A nanobody against phosphoribosyl-ATP pyrophosphatase

The nanobody covered a mostly helical surface of phosphoribosyl-ATP pyrophosphatase, an enzyme of histidine biosynthesis. The site included a short polar loop, an exposed tryptophan beside it, and a spread of acidic and basic side chains. The structures and the verdicts on affinity described here all came from computation, and none was measured.

Target sequence: MSVLEELGATISERRNASPDSSWTARLLASGPEKCAEKFGEEAVEAIIEAVKGDKARLTAEAADVLYHLLVMLASRDVTLEAVLAELERRQSQSGISEKASRATEHPDQEN

Starting nanobody sequence: QVQLQESGGGLVQPGGSLRLSCAASGLTFKNYDMSWYRQAPGKERELVATTSTDDDVLQYADSVKGRFTISRDNAKNTVSLQMNSLKPEDTAVYYCNLKAFIFSDSDDYWGQGTQVTVSS

Co-folded model of the target and the binder:
């Protein structure tokens, strides 16, 4: 299980935890508007670091963005799995075309 | 490493005022609550005041409401406790606490404490 999948599972687990001991619980208890606000703050910080070219700070800020994105999604009952399924659907559209093209050229080749 | 440094304690007469300050350094996290606790002789450590990572006052102990004010300066990573109308029962060691939020979890960090003595 990837770290991102583990983080998504932990966020789901901590929804009903104490807001005094869990930032996830505090954000979710505050509601979707607060979750969105915090995500936006982290996104702007990541943009600034990307423009500056500071790799270490951008890496750290991107981690914060991923976490707050998942919390914002959870505030509206959207799971990481649903997001990944949508990304896979888009890749499968392209991969179906690519596999069909490869199957015509190399009929015994499998991906 | 995270370090908390308290200052501002001392001896004061009843009715006097003191301002405690706590500076945090070595922070590797963005979201944290800061609190003041106190422990009087023969008593358990008790919460005095808490301010949130968003600089909202979360709580005051009933015994200090209207007399103590917690405030926070996020640019300097400091929390202060303005203590007015001090009473002998406010005599205690005052501890700075930082509760660091690391995503879905939290860790507590403590200062070494500063003595406040209120006596005639």

Residues are numbered sequentially along each chain, without an antibody numbering scheme. Each variant was made from the best design so far, called the reference, and compared with it.

The first variant had phenylalanine in place of the binder's Asn31, in CDR1, and proline in place of Asp105, in CDR3. Asn31 had rested against target Trp23, and Asp105 had formed a salt bridge with target Arg14. Predicted affinity was far lower, and the complex could not be modelled reliably. Proline removes the charge and constrains the backbone, but either mutation could have contributed.

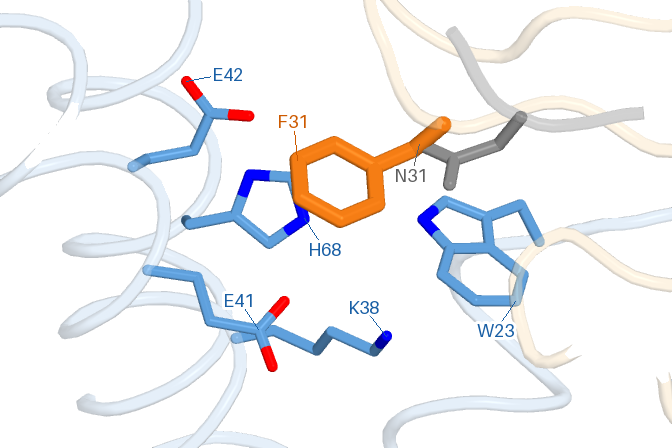
Phenylalanine in place of Asn31 near target Trp23, Lys38 and Glu42, with the old side chain gray, the new one orange and target residues blue. Each close-up shows one of several predicted models, with close polar atoms joined by dashes; some don't hold up in repeat predictions, and the text doesn't count them.

Next came valines in place of Phe103 and Ser104 in CDR3. Phe103 had lain against target Tyr67 and shared a backbone hydrogen bond with Trp23, while Ser104 had hydrogen bonded to target Arg14, Ser22 and Thr24. The pair lowered predicted affinity. Both valines touched Tyr67, and Val104 also reached Thr10, but its bonds to Arg14 and Thr24 were gone, as was the packing of binder Ser106 against target Ser21. Losing the ring, the hydroxyl or both may have loosened the loop's fit.

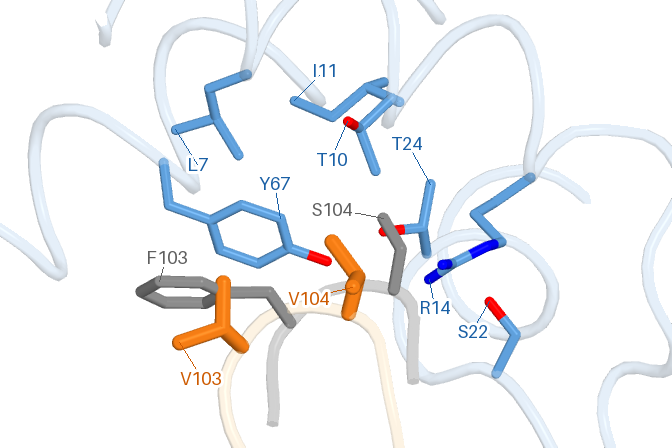
Valines in place of Phe103 and Ser104, with target Thr10, Arg14, Thr24 and Tyr67.

Asparagine in place of Asp105 changed only the binder's salt-bridge partner for target Arg14. Predicted affinity fell sharply, leaving no dependable model of the complex. Asparagine has nearly the shape of aspartate, so the negative charge probably mattered in this design.

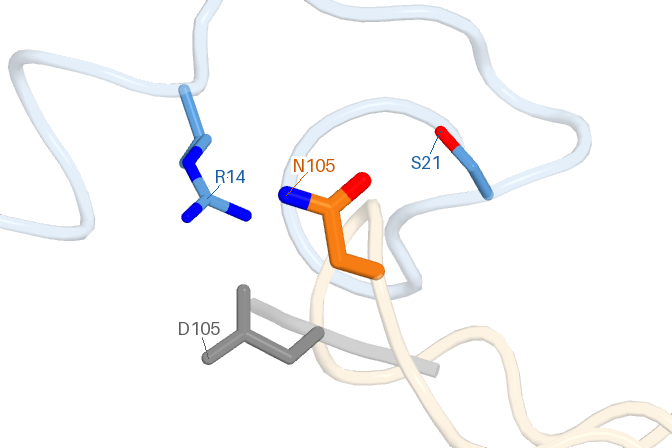
Asparagine in place of Asp105, overlaid on the reference pose near target Arg14 and Ser21.

Another variant combined glycine in place of Asp33, the CDR1 residue paired with target Arg26, and glutamate in place of Asp105, paired with target Arg14. Its predicted affinity was much lower and its placement uncertain. Glutamate kept the charge on a longer side chain, but its effect could not be separated from the loss of Asp33.

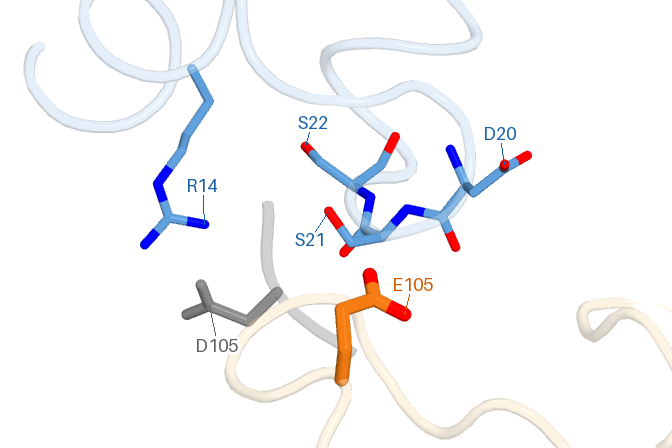
Glutamate in place of Asp105, overlaid on the reference pose near target Arg14 and Ser21.

The binder's Ser106, in CDR3, lay against target Ser21 and hydrogen bonded to its backbone. With glycine in place of Ser106, predicted affinity dropped steeply, and no trustworthy binding mode emerged. Glycine offers no side chain to pack and frees the backbone, either of which could have unsettled this end of the loop.

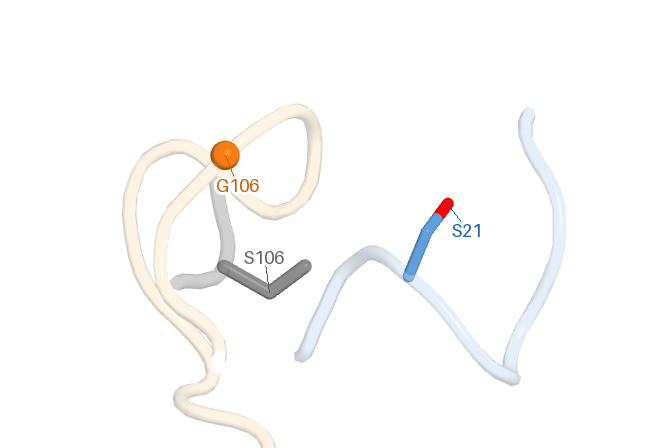
Glycine in place of Ser106, overlaid on the reference pose beside target Ser21.

Proline in place of Asp33 was then paired with tyrosine in place of Phe103, altering the binder residues that met target Arg26 and Tyr67, respectively. The result was far lower predicted affinity, without a reliable structure. Proline gave up the salt bridge and may have distorted CDR1, so little could be concluded about tyrosine alone.

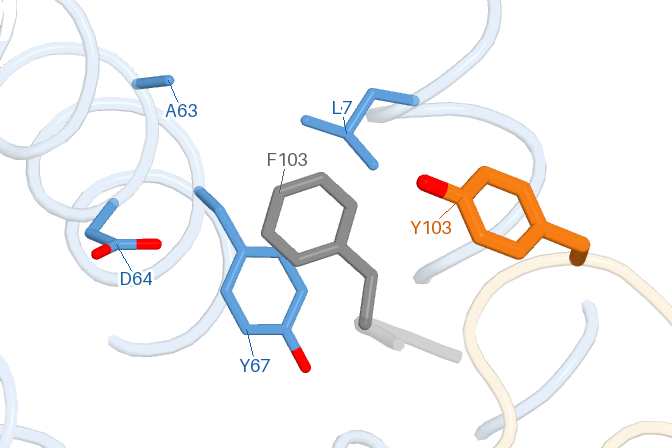
Tyrosine in place of Phe103, overlaid on the reference pose near target Leu7, Ala63, Asp64 and Tyr67.

The following variant carried leucine in place of Phe101 and isoleucine in place of Ser104, both in CDR3. Phe101 had spread across target Asp20, Ser21, Ser22, Trp23 and Arg26, and Ser104 had bonded to target Arg14, Ser22 and Thr24. Predicted affinity was higher, and this became the reference. Leu101 kept to Ser22, Trp23 and Arg26, while Ile104 packed against Thr10 and retained a backbone hydrogen bond to Arg14. Binder Ile102 gained a backbone bond to target Trp23, and binder Phe103 gained one to Thr24, although binder Asp33 now sat near the like charge of target Asp20. The loop seemed to have settled into a better fit, but neither mutation could be credited alone.

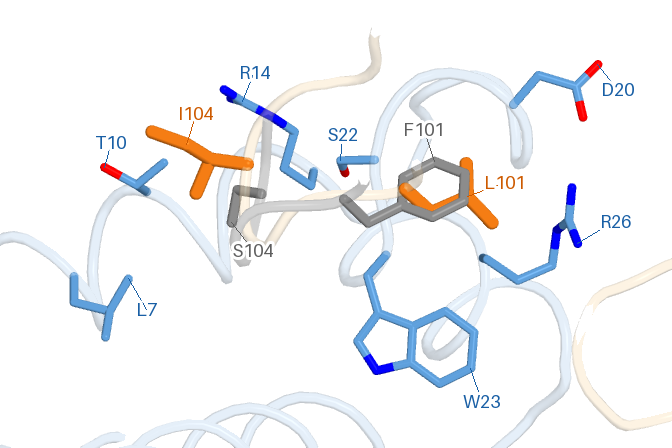
Leucine in place of Phe101 and isoleucine in place of Ser104, with target Thr10, Arg14, Ser22, Trp23 and Arg26.

Phenylalanine in place of Asn31, the binder residue resting on target Trp23, was now tried by itself. Predicted affinity was lower. The ring still touched Trp23, but binder Lys99 lost contact with target Asp20, and binder Leu101 with target Ser22. The extra bulk may have nudged CDR3 away from the target's loop.

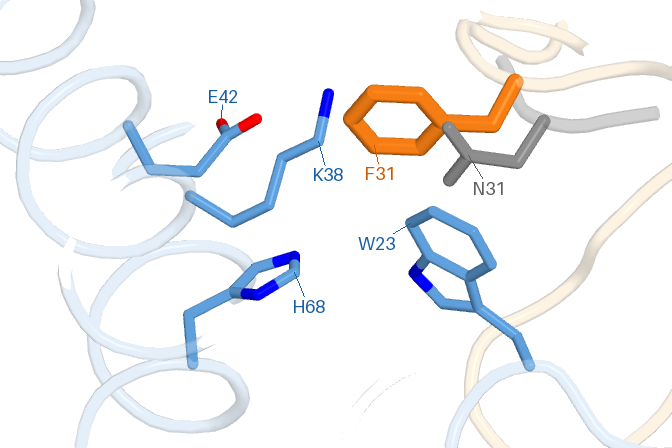
Phenylalanine in place of Asn31, with target Trp23, Lys38, Glu42 and His68.

Lysine in place of Leu101 put a charge where the binder had packed against target Ser22, Trp23 and Arg26. A large fall in predicted affinity followed, and the binder's position became uncertain. A positive group beside Arg26 was probably a poor substitute for a compact hydrophobic side chain.

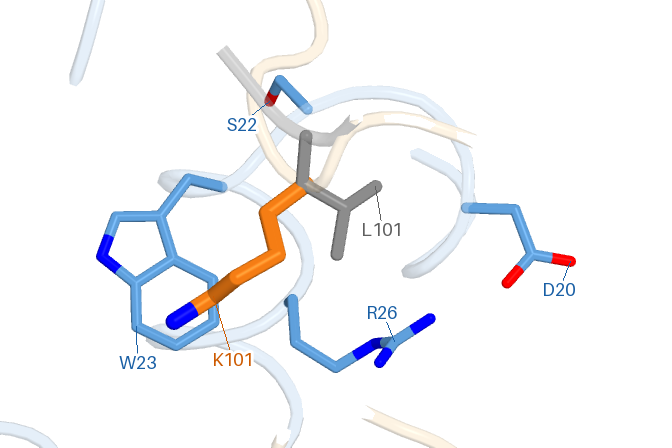
Lysine in place of Leu101, overlaid on the reference pose near target Ser22, Trp23 and Arg26.

Serine in place of Asn31 shortened the binder side chain that lay against target Trp23. This lowered predicted affinity. Ser31 made no consistent contact with the target. Since phenylalanine had also fared worse, asparagine appeared to be long enough to reach Trp23 without crowding its neighbours.

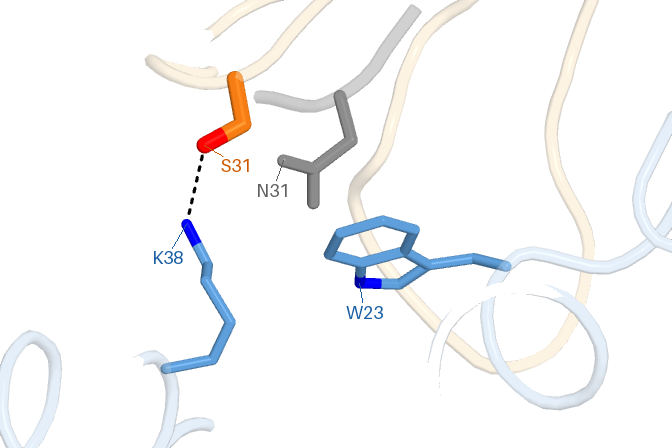
Serine in place of Asn31, with target Trp23 and Lys38.

In the reference, binder Ser106 bonded to the backbones of target Asp20 and Ser21 and nestled against Ser21. Arginine in place of Ser106 gave much lower predicted affinity, with no dependable docking. The long, charged side chain was probably hard to accommodate so close to the target's backbone.

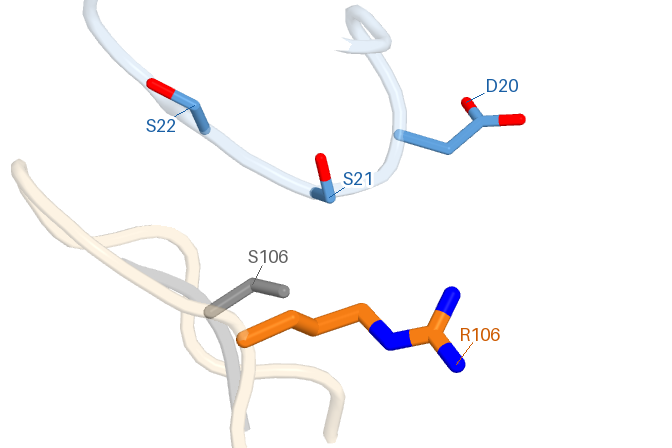
Arginine in place of Ser106, with target Asp20, Ser21 and Ser22.

Arginine in place of Asp54, in CDR2, came together with phenylalanine in place of Leu101. Asp54 had formed a salt bridge with target Lys38, and Leu101 had touched target Ser22, Trp23 and Arg26. Predicted affinity was far lower, and the model was unreliable. Charge reversal facing a lysine was the likelier cause, as the starting design had docked with Phe101, but the mutations were not separated.

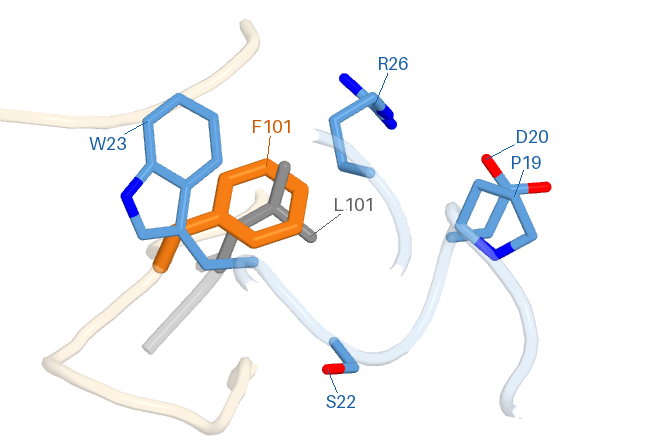
Phenylalanine in place of Leu101, with target Asp20, Ser22, Trp23 and Arg26.

The binder's Ile104 leaned on target Thr10 and made a backbone bond to Arg14. Glutamate in place of Ile104 brought predicted affinity down. It kept both contacts and added a backbone bond to target Ser22, but formed no salt bridge with Arg14. Binder Ile102 lost its bond to target Trp23, and binder Leu101 its contact with Ser22. An unpaired charge probably suited this spot less well than isoleucine did.

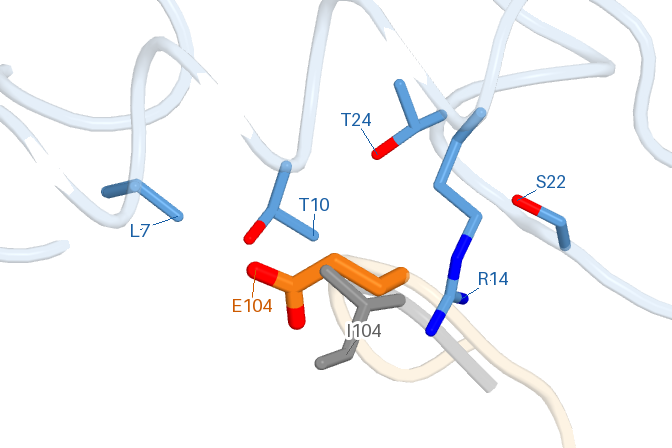
Glutamate in place of Ile104, with target Thr10, Arg14 and Ser22.

Tryptophan in place of Phe103 enlarged the binder ring that rested on target Tyr67, at a position whose backbone bonded to target Thr24. Predicted affinity rose, and the mutation was carried forward. Trp103 preserved those contacts and also reached target Leu7, Ala63 and Asp64. The indole apparently filled a largely nonpolar recess that phenylalanine had only partly occupied.

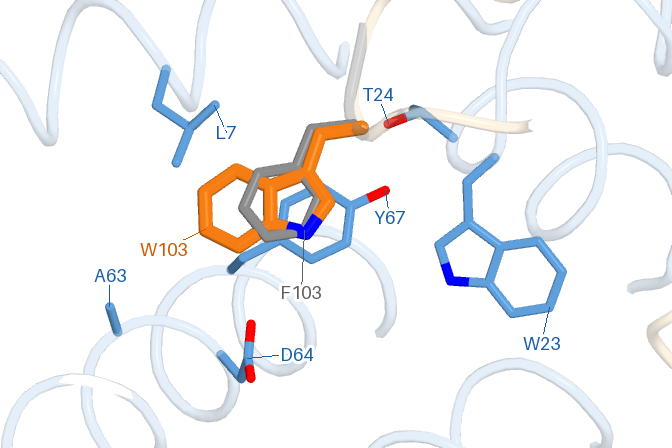
Tryptophan in place of Phe103, with target Leu7, Thr24, Ala63, Asp64 and Tyr67.

Isoleucine in place of Trp103 put a branched aliphatic group where the binder had met target Leu7, Thr24, Ala63, Asp64 and Tyr67. The variant had far lower predicted affinity. Ile103 touched only Leu7 and Tyr67, and the backbone bonding to Thr24 disappeared. Binder Lys99 also parted from target Asp20, suggesting that an underfilled recess disturbed the wider loop.

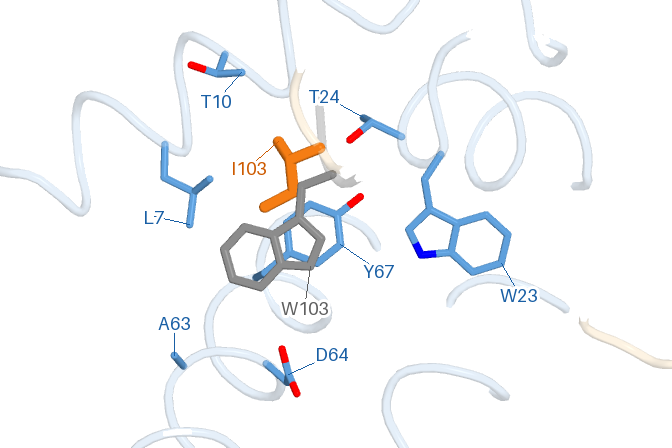
Isoleucine in place of Trp103, with target Leu7, Thr24, Ala63, Asp64 and Tyr67.

Leucine in place of Trp103 offered a differently branched side chain to the same target residues. Predicted affinity was again much lower. Leu103 kept the backbone bonding to Thr24, yet packed only against Tyr67. Those hydrogen bonds were evidently insufficient, which pointed to the size and flat shape of the indole as the advantage.

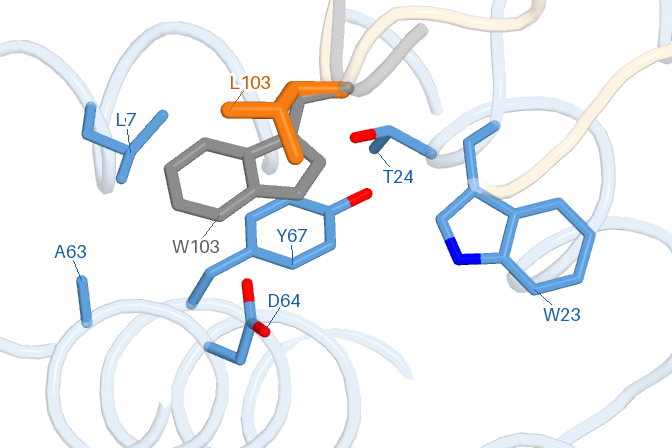
Leucine in place of Trp103, with target Leu7, Thr24, Ala63, Asp64 and Tyr67.

Threonine in place of Ser106 added a methyl group to the binder residue bonded to the backbones of target Asp20 and Ser21. Predicted affinity was essentially unchanged, and the reference kept serine. Thr106 still lay against Ser21, though the hydrogen bonds were lost, along with the contact between binder Lys99 and target Asp20. Taken with glycine and arginine, this suggested that a small side chain against Ser21 mattered more than those particular bonds.

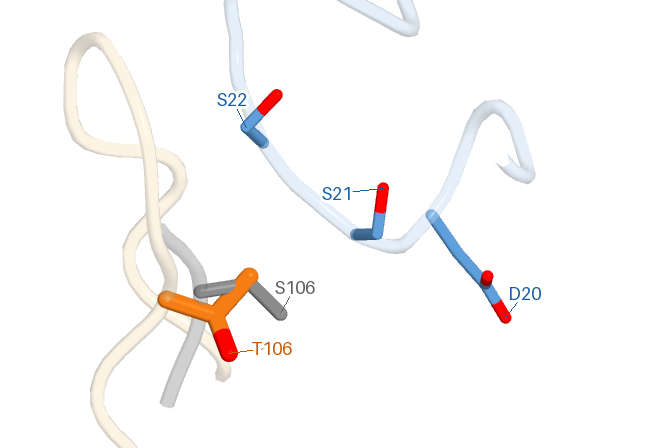
Threonine in place of Ser106, with target Asp20, Ser21 and Ser22.

The binder's Asp33 paired with target Arg26 but also sat near target Asp20. Leucine in place of Asp33 sharply lowered predicted affinity, and no reliable complex was obtained. The salt bridge probably outweighed any repulsion from Asp20, a reading consistent with the earlier glycine and proline variants.

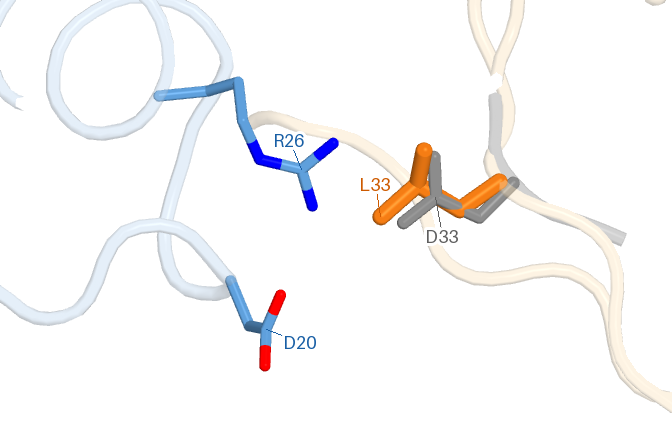
Leucine in place of Asp33, overlaid on the reference pose near target Asp20 and Arg26.

Leucine in place of Ile102 changed a CDR3 residue whose only contact was a backbone hydrogen bond with target Trp23. Predicted affinity was higher, making this the reference. The bond persisted and no new contact appeared at this position, while binder Ser106 lost a hydrogen bond to target Ser21. The contacts did not explain the gain.

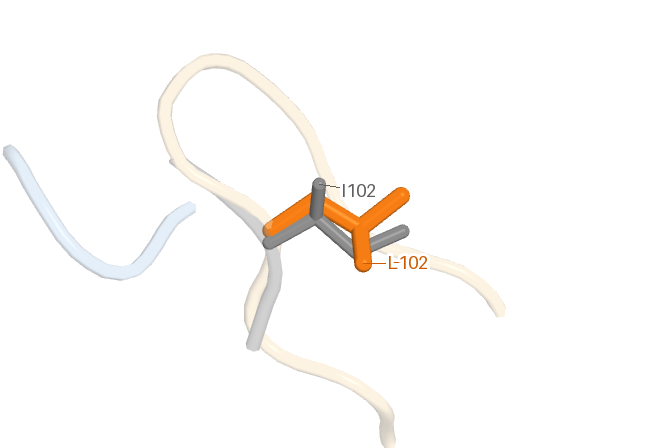
Leucine in place of Ile102, with no target residue close enough to be drawn.

That variant was the best overall, with a confidently modelled interface and far higher predicted affinity than the start. It differed at the consecutive CDR3 residues Leu101, Leu102, Trp103 and Ile104.

Final nanobody sequence: QVQLQESGGGLVQPGGSLRLSCAASGLTFKNYDMSWYRQAPGKERELVATTSTDDDVLQYADSVKGRFTISRDNAKNTVSLQMNSLKPEDTAVYYCNLKALLWIDSDDYWGQGTQVTVSS

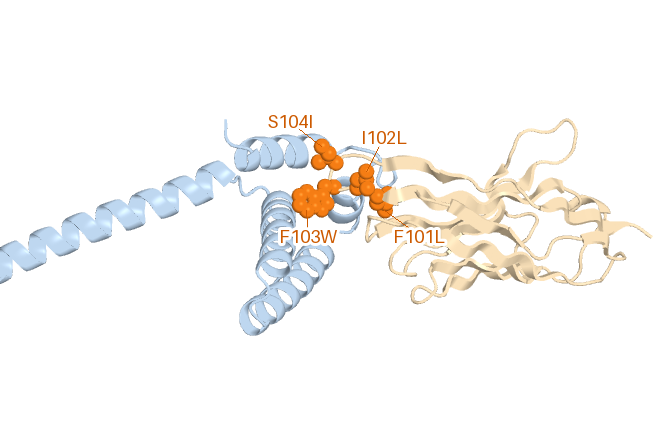
The final complex, with the target pale blue, the binder pale orange and the side chains that differ from the start as orange spheres.

The predictions favored a hydrophobic CDR3 segment with its backbone bonded to target Trp23 and Thr24. The clearest preference was for tryptophan at binder position 103, among target Leu7, Ala63, Asp64 and Tyr67, where smaller aliphatic residues fared much worse. Leucine at 101 and isoleucine at 104 were favored as a pair, facing target Trp23 and Thr10 respectively, and leucine was preferred at 102. Binder position 106 suited serine or threonine against target Ser21, and position 31 suited asparagine against target Trp23.

Around that core, the predictions favored keeping binder Asp33 opposite target Arg26 and, less certainly, binder Asp54 opposite target Lys34 and Lys38. Binder Asp105 also seemed worth keeping, although its salt bridge to target Arg14 was absent from the final model. Binder Lys30 paired with target Glu42, Glu45 and Asp64 but was never varied. The changes to avoid, on these predictions, were removal of the aspartates at 33 and 105, lysine at 101, glutamate at 104, glycine or arginine at 106, and phenylalanine or serine at 31.